Reshaping a nanobody against a Bacillales sigma factor

The target is a sigma factor from Bacillales, possibly a single domain of it: MNIKLGLVARAKAGDSDAFQMLIHQEKANLYKMAFVYTRNEDDALEVFQETVYKALISISTLKDDQYVTTWLTRVLINTSVQHRGSGLSFRGLV

The starting binder is a nanobody of 115 residues: EVQLVESGGGLVQAGESLRLSCAASGSTSGILVWGWYRQPPGKQREGVAAILLELATNYAESVKGRFAISKANAKNTVYLQMNSLRPEDTAVYYCKVQTYSGDYWGQGTQVTVSS

Co-folded model of the target and the binder:
């Protein structure tokens, strides 16, 4: 049984618990990749958090659920290169 | 539709602590972000703390290290633990949630810190 695809479908439908479980499965790889781009633990954490926020508000736009890991990676890479100059963000909520 | 009720405000002396609570009711399964905001006397409302599910937190610079936001897992309730309170923390504190269908605000709770 592919538990990840079930989590993606539920997350796209607005199930925030499913989204959180999906992120827990991906977070080690996402954080590792954030560190590769930022070379700084604090910046990597911030990039990871911004990636999660952007993914949460946009996961409903994911066309093919089986590509969720690639899609998250793309969101993270884009976040890493825009980190210092981003407009709307989770950091900006406060 | 989400309704929010804040509680835990009051009058305290500088250096003391308070814990605010925000209880949500209604369609709560769609809540993505919980936030605390405050409006000091004669000033605009400003962000204090936010929590993204149970995944991330962020704080205004002026409260980092003194305030902590947390979420009760089994309840639709968030807390704001406010330690080492200062007179400039005096404000009406509001809870806000961001959901898939929109943002919702509480009515606010007064926090007054005397010197």
């Amino acid at each position: 049984m592919n538990i990840k695809l079930g989590l993606v479908a539920r997350a796209k439908a607005g199930d925030s618990d499913a989204f959180q479980m999906l992120i827990h499965q991906e977070k080690a790889n996402l954080y590792k990749m954030a560190f590769v781009y930022t070379r700084n633990e604090d910046d990597a954490l911030e990039v990871f958090q911004e990636t999660v926020y952007k993914a949460l508000i946009s996961i409903s736009t994911l066309k093919d659920d089986q590509y969720v890991t690639t899609w998250l990676t793309r969101v993270l890479i884009n976040t890493s290169v825009q980190h210092r100059g981003s407009g709307l963000s989770f950091r900006g909520l406060v | 539709e989400v309704q929010l009720v804040e509680s835990g405000g009051g009058l305290v002396q500088a250096g003391e602590s308070l814990r605010l609570s925000c209880a949500a009711s209604g369609s709560t399964s769609g809540i993505l972000v919980w936030g605390w905001y405050r409006q000091p006397p004669g000033k605009q409302r400003e962000g204090v703390a936010a929590i993204l599910l149970e995944l991330a937190t962020n704080y205004a610079e002026s409260v980092k290290g003194r305030f902590a936001i947390s979420k009760a897992n089994a309840k639709n309730t968030v807390y704001l633990q406010m330690n080492s309170l200062r007179p400039e923390d005096t404000a009406v504190y509001y809870c806000k949630v961001q959901t898939y269908s929109g943002d919702y605000w509480g009515q606010g709770t007064q926090v007054t810190v005397s010197s």

The site is mostly helical. It includes the target's stretch from Ala11 to His24, a helical segment from Phe48 to Ile59, and residues from Phe90 to Val94 at the end of the chain. Both chains are numbered sequentially, with no antibody numbering scheme. None of these binders has been made or tested, and every structure and outcome is computed. Each round alters the best design so far, called the current lead.

The first round makes the change A50T in the binder's CDR2 loop. The starting design has no reliable placement on the target, so Ala50 has no assignable partners. With A50T, predicted binding weakens. The variant cannot be placed reliably either, and no contact explains the loss.

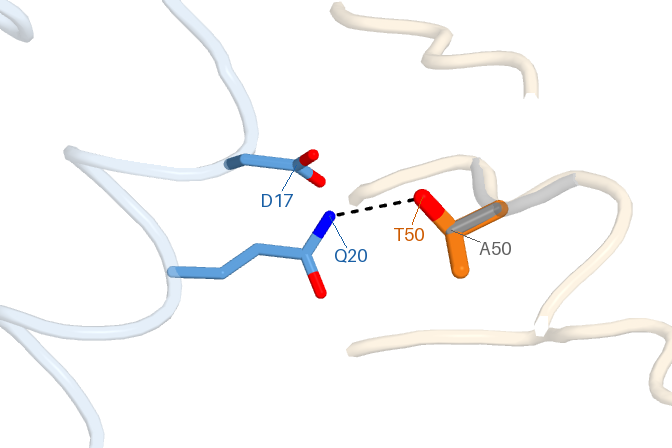
A50T near the target's Asp17 and Gln20, with the old binder laid onto the new pose, the old side chain gray, the new one orange and target residues blue. Throughout, dashed lines are the polar contacts of just the one model drawn; the description keeps to bonds found in a majority of the models.

Round two tries N58R, also in CDR2, where the partners of Asn58 are equally unknown. If the binder undergoes N58R, its complex is expected to form less readily. The long, positive side chain leaves the placement uncertain, so the reason stays open.

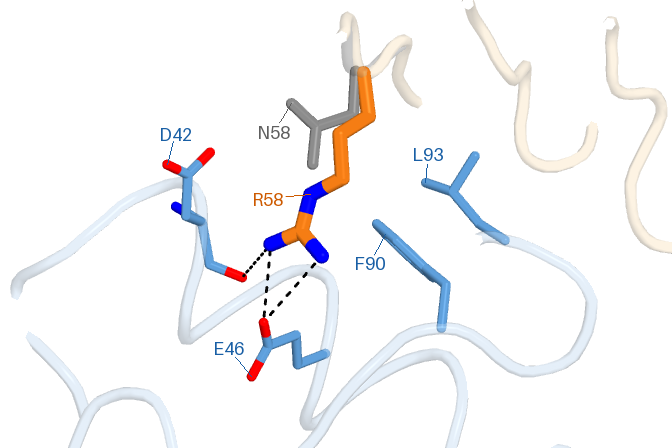
N58R with the target's Asp42, Glu46, Phe90 and Leu93, the old binder laid onto the new pose.

Round three shortens an acidic CDR2 side chain with E54D, again without dependable contacts for the old residue. The variant is predicted to be less able to bind. It too lacks a settled position, and the starting design remains the current lead.

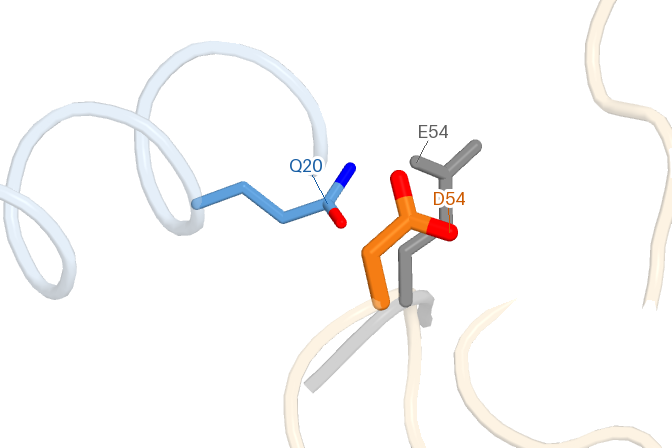
E54D beside the target's Gln20.

Round four returns to the binder's Ala50, still without known partners, with A50V. For this change, the model expects binding to rise. The complex now takes a definite shape, with Val50 against the target's Phe90, Leu93 and Val94. Valine is about the size of threonine but has a methyl in place of the hydroxyl, which suggests that this greasy patch rewards added bulk only when it is nonpolar. A50V is carried forward.

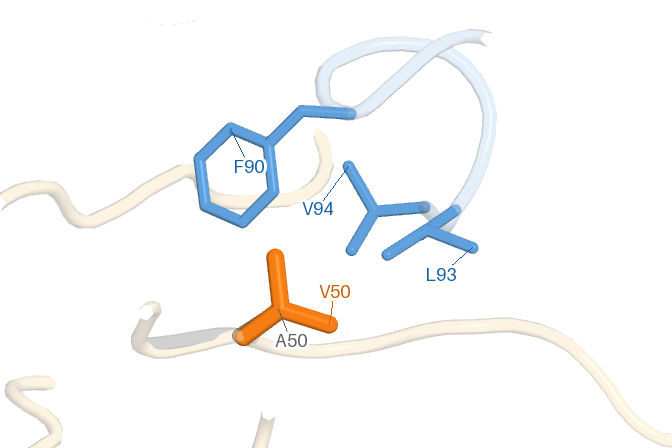
A50V with the target's Phe90, Leu93 and Val94.

Round five makes V33Q in CDR1, where the binder's Val33 rests against the target's Tyr53. The predicted affinity falls far short of the current lead's. The binder loses its reliable placement, probably because a flexible, polar glutamine is a poor substitute for a compact hydrophobic group against an aromatic ring.

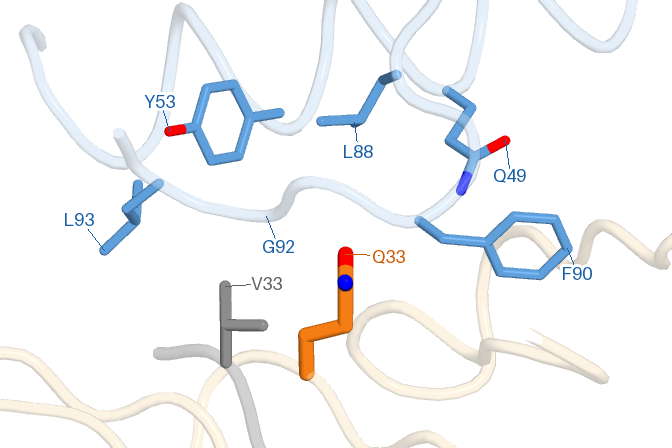
V33Q with the target's Gln49, Tyr53, Leu88, Phe90, Gly92 and Leu93.

Round six tests L55F in CDR2. The binder's Leu55 touches the target's Gln20 and Ile23. In the L55F variant, the modelled association is much stronger than in the current lead. Phe55 keeps both partners, reaches the target's His24, Phe48 and Val52, and makes a backbone hydrogen bond to its Gln49. Elsewhere, the binder's Ile31 gains a backbone hydrogen bond to the target's Ser16, while the binder's Asn58 leaves the target's Phe90. The broad ring seems to span a largely hydrophobic space between helices that leucine only partly fills. This variant becomes the current lead.

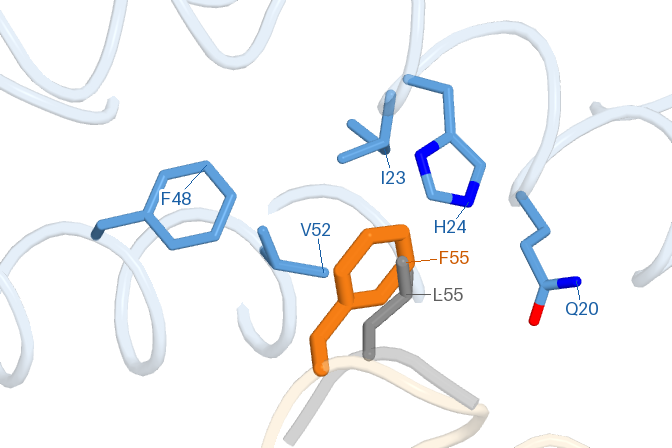
L55F among the target's Gln20, Ile23, His24, Phe48 and Val52.

Round seven introduces S29D in CDR1. The binder's Ser29 hydrogen-bonds through its backbone to the target's Ser16, including a link between the two main chains. With S29D, binding is predicted to weaken. Asp29 retains backbone bonding to Ser16 but loses the link between main chains. A larger, charged residue may disturb the close approach that this link needs.

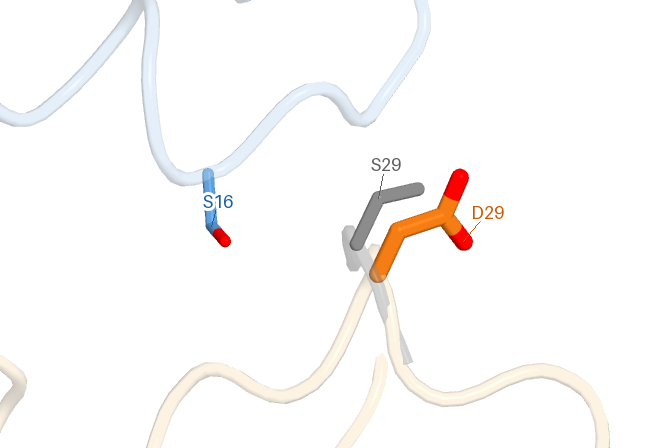
S29D next to the target's Ser16.

Round eight makes A56V in CDR2, where the binder's Ala56 lies against the target's Gln49 and Phe90. With valine here, the complex is expected to form less readily. Val56 has the same partners, while the binder's Leu52 gains the target's Leu56 and the binder's Thr57 gains a backbone hydrogen bond to the target's Gln49. However, the binder's Ser29 and Ile31 lose their bonds to the target's Ser16. The added bulk probably shifts the nanobody enough to loosen CDR1.

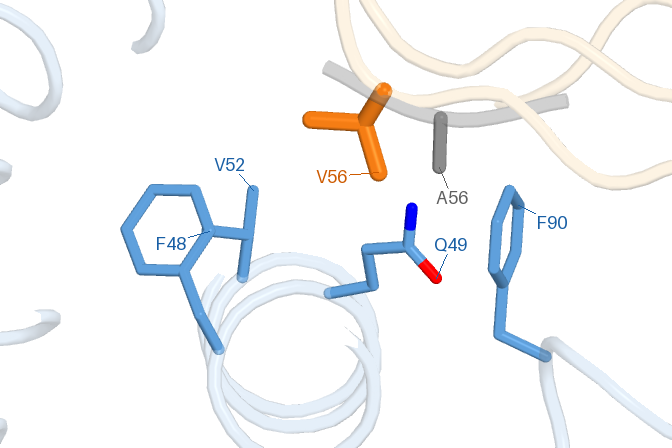
A56V with the target's Phe48, Gln49, Val52 and Phe90.

Round nine tries E54H. In the current lead, the binder's Glu54 lies along the target's Gln20 and His24 and hydrogen-bonds to the latter. The variant is predicted to be far less able to bind. No dependable arrangement survives. A carboxylate is a good partner for the target's histidine, and a bulky ring without negative charge probably cannot take over that role.

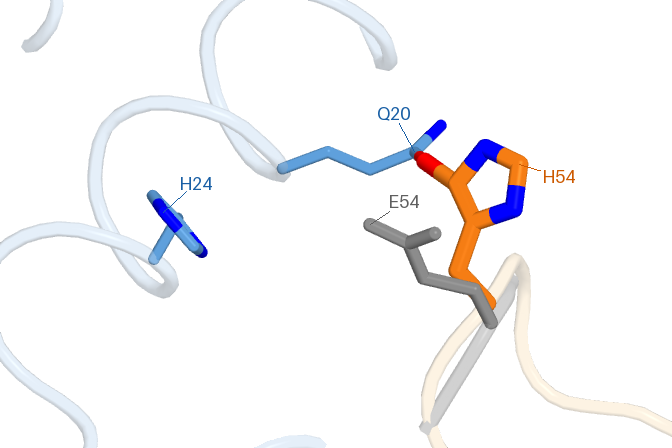
E54H near the target's Gln20 and His24.

Round ten makes L52F in CDR2, where the binder's Leu52 nestles against the target's Val52, Tyr53 and Phe90. For L52F, the model expects binding to fall sharply. The binder can no longer be placed with confidence. Leucine may already fill this space, leaving no room for a rigid ring.

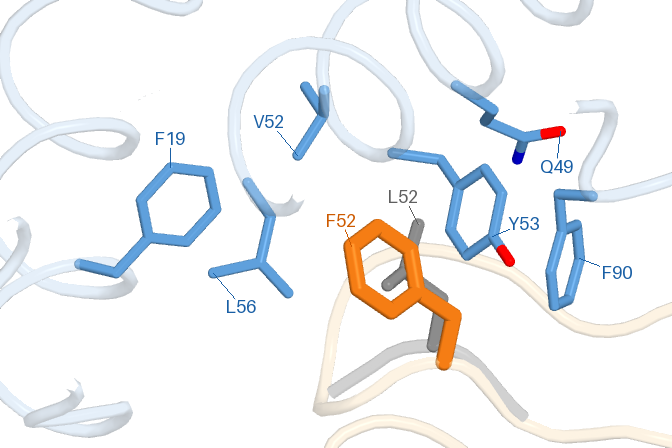
L52F with the target's Phe19, Gln49, Val52, Tyr53, Leu56 and Phe90.

Round eleven tests L32M in CDR1. The binder's Leu32 touches the target's Leu56. The predicted affinity with L32M exceeds that of the current lead. Met32 keeps that contact and extends to the target's Gly14 and Ser16. Its unbranched, flexible chain plausibly follows the surface better while staying hydrophobic. L32M is carried forward.

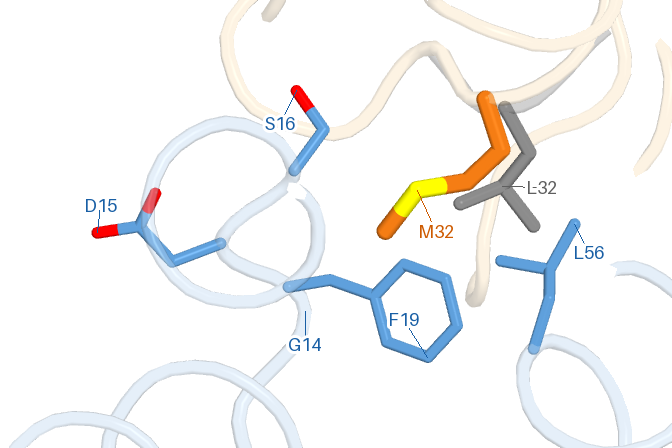
L32M with the target's Gly14, Asp15, Ser16, Phe19 and Leu56.

Round twelve makes F55W. The binder's Phe55 sits among the target's Gln20, Ile23, His24, Phe48 and Val52, with its backbone bonded to Gln49. In the F55W variant, the modelled association is about as strong as in the current lead. Trp55 keeps these contacts, reaches the target's Lys27 and hydrogen-bonds to its Gln20. Meanwhile, the binder's Met32 leaves the target's Ser16, its Leu53 leaves the target's Phe19, and its Glu54 loses a backbone bond to the target's Gln20. Gains and losses appear to cancel, and Phe55 stays.

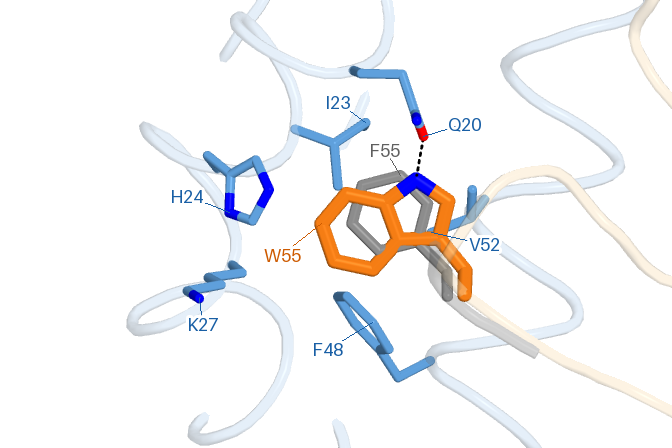
F55W among the target's Gln20, Ile23, His24, Lys27, Phe48 and Val52.

Round thirteen combines two CDR2 changes, E54D and Y59F. The binder's Glu54 now touches the target's Gln20 and bonds to it through the backbone, while the binder's Tyr59 only grazes the target's Val94. With the pair, predicted binding improves. Asp54 keeps the Gln20 contacts, lies against the target's His24 and adds hydrogen bonds to both residues. Phe59 still only brushes Val94, and the binder's Met32 loses touch with the target's Ser16.

The shorter acid may suit these polar partners, but neither change is tested alone in this background, so the credit cannot be assigned. E54D by itself lowered predicted binding in the unsettled starting design, so any benefit probably depends on its surroundings. Both changes enter the current lead.

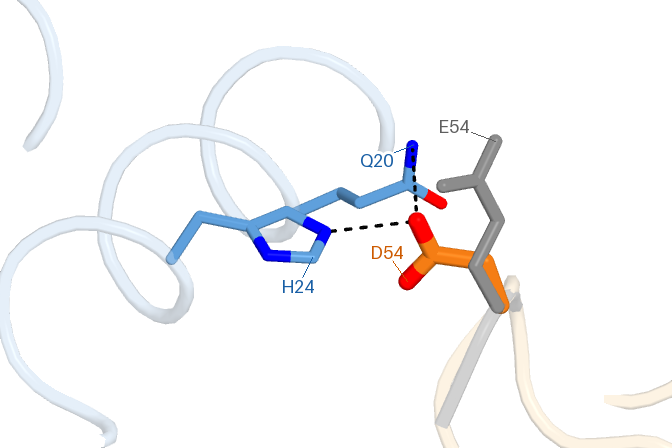
E54D with the target's Gln20 and His24.

Round fourteen tries L53Y in CDR2, where the binder's Leu53 contacts the target's Phe19, Gln20 and Leu56. If the binder undergoes L53Y, the complex is expected to form much less readily. Tyr53 keeps those partners and adds the target's Ser16, and the binder's Gln98 reaches the target's Leu93. Yet the binder's Ser29 loses its main-chain link to Ser16, its Ile31 loses its bond to the same residue, and its Asp54 loses its backbone bond to Gln20. The ring seems to fit only by displacing its neighbours.

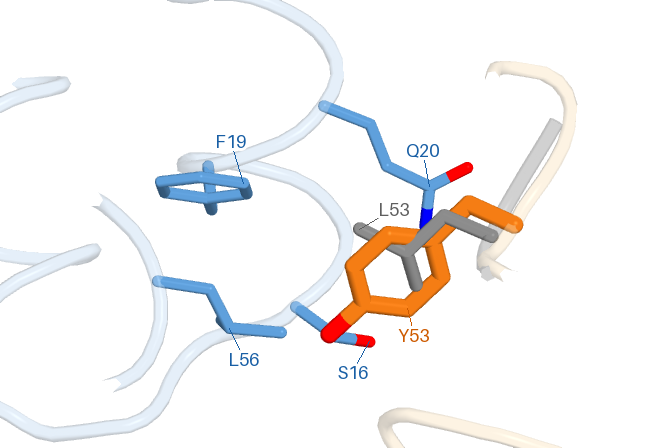
L53Y with the target's Ser16, Phe19, Gln20 and Leu56.

Round fifteen makes I31V in CDR1. The binder's Ile31 engages the target's Ser16 through its backbone. The variant is predicted to be about as able to bind as the current lead. Val31 preserves the bond, as suits a contact that does not use the side chain. The binder's Gly30 gains a backbone bond to Ser16, while its Tyr100 loses a hydrogen bond to the backbone of the target's Ala11. The change is not kept.

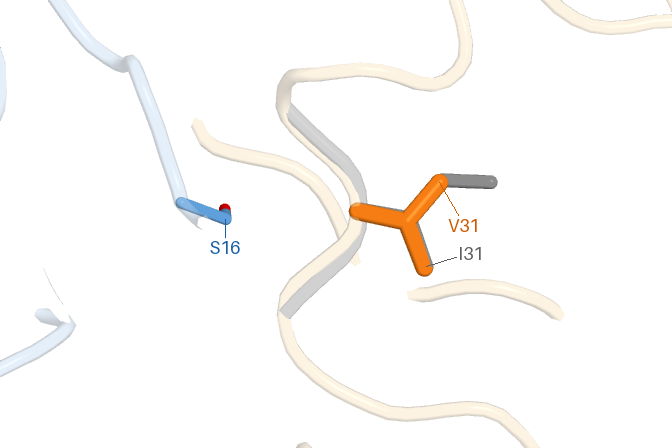
I31V beside the target's Ser16.

Round sixteen tests L53I, again at the binder leucine that meets the target's Phe19, Gln20 and Leu56. For L53I, the model expects binding to drop steeply. The placement becomes unreliable, although isoleucine matches leucine in size and branches only one carbon nearer the backbone. Together with the tyrosine result, this suggests that the position depends on leucine's particular shape.

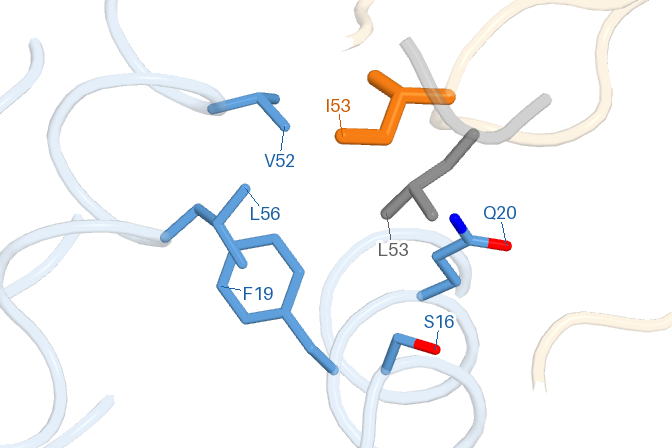
L53I with the target's Ser16, Phe19, Gln20, Val52 and Leu56.

The best design overall comes from round thirteen and carries L32M, A50V, E54D, L55F and Y59F. It has a confidently modelled interface and is predicted to bind far better than the start.

Its sequence is: EVQLVESGGGLVQAGESLRLSCAASGSTSGIMVWGWYRQPPGKQREGVAVILLDFATNFAESVKGRFAISKANAKNTVYLQMNSLRPEDTAVYYCKVQTYSGDYWGQGTQVTVSS

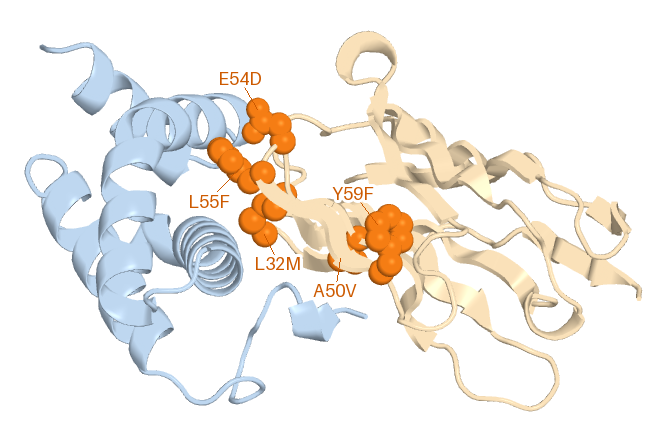
The whole final complex, with the target pale blue, the binder pale orange and the side chains that differ from the start as orange spheres.

The predictions favor an interface built around a closely fitted, mostly hydrophobic CDR2. Binder position 55 wants an aromatic ring against the target's Ile23, Phe48 and Val52, with tryptophan offering no advantage over phenylalanine. Position 50 wants a compact nonpolar group for the target's Phe90, Leu93 and Val94. Leucine suits positions 52 and 53, and alanine suits 56. In CDR1, the favored residues are valine at 33, against the target's Tyr53, and methionine at 32, which ends up against the target's Leu56 and Ile57.

Polar contacts surround this core. An acid at binder position 54 faces the target's Gln20 and His24, and the backbone at 29 and 31 holds the target's Ser16. The binder's Tyr37, Asn58 and Tyr100 hydrogen-bond to the target's backbone at Leu93, Arg91 and Ala11 respectively, and its Gln98 bonds to the target's Tyr53, though none of these bonds is tested directly. The predictions argue against polar residues at binder positions 33 and 50, rings at 52 and 53, isoleucine at 53, histidine at 54, aspartate at 29 and extra bulk at 56. They also disfavor new contacts that come at the cost of CDR1's hydrogen bonds to the target's Ser16.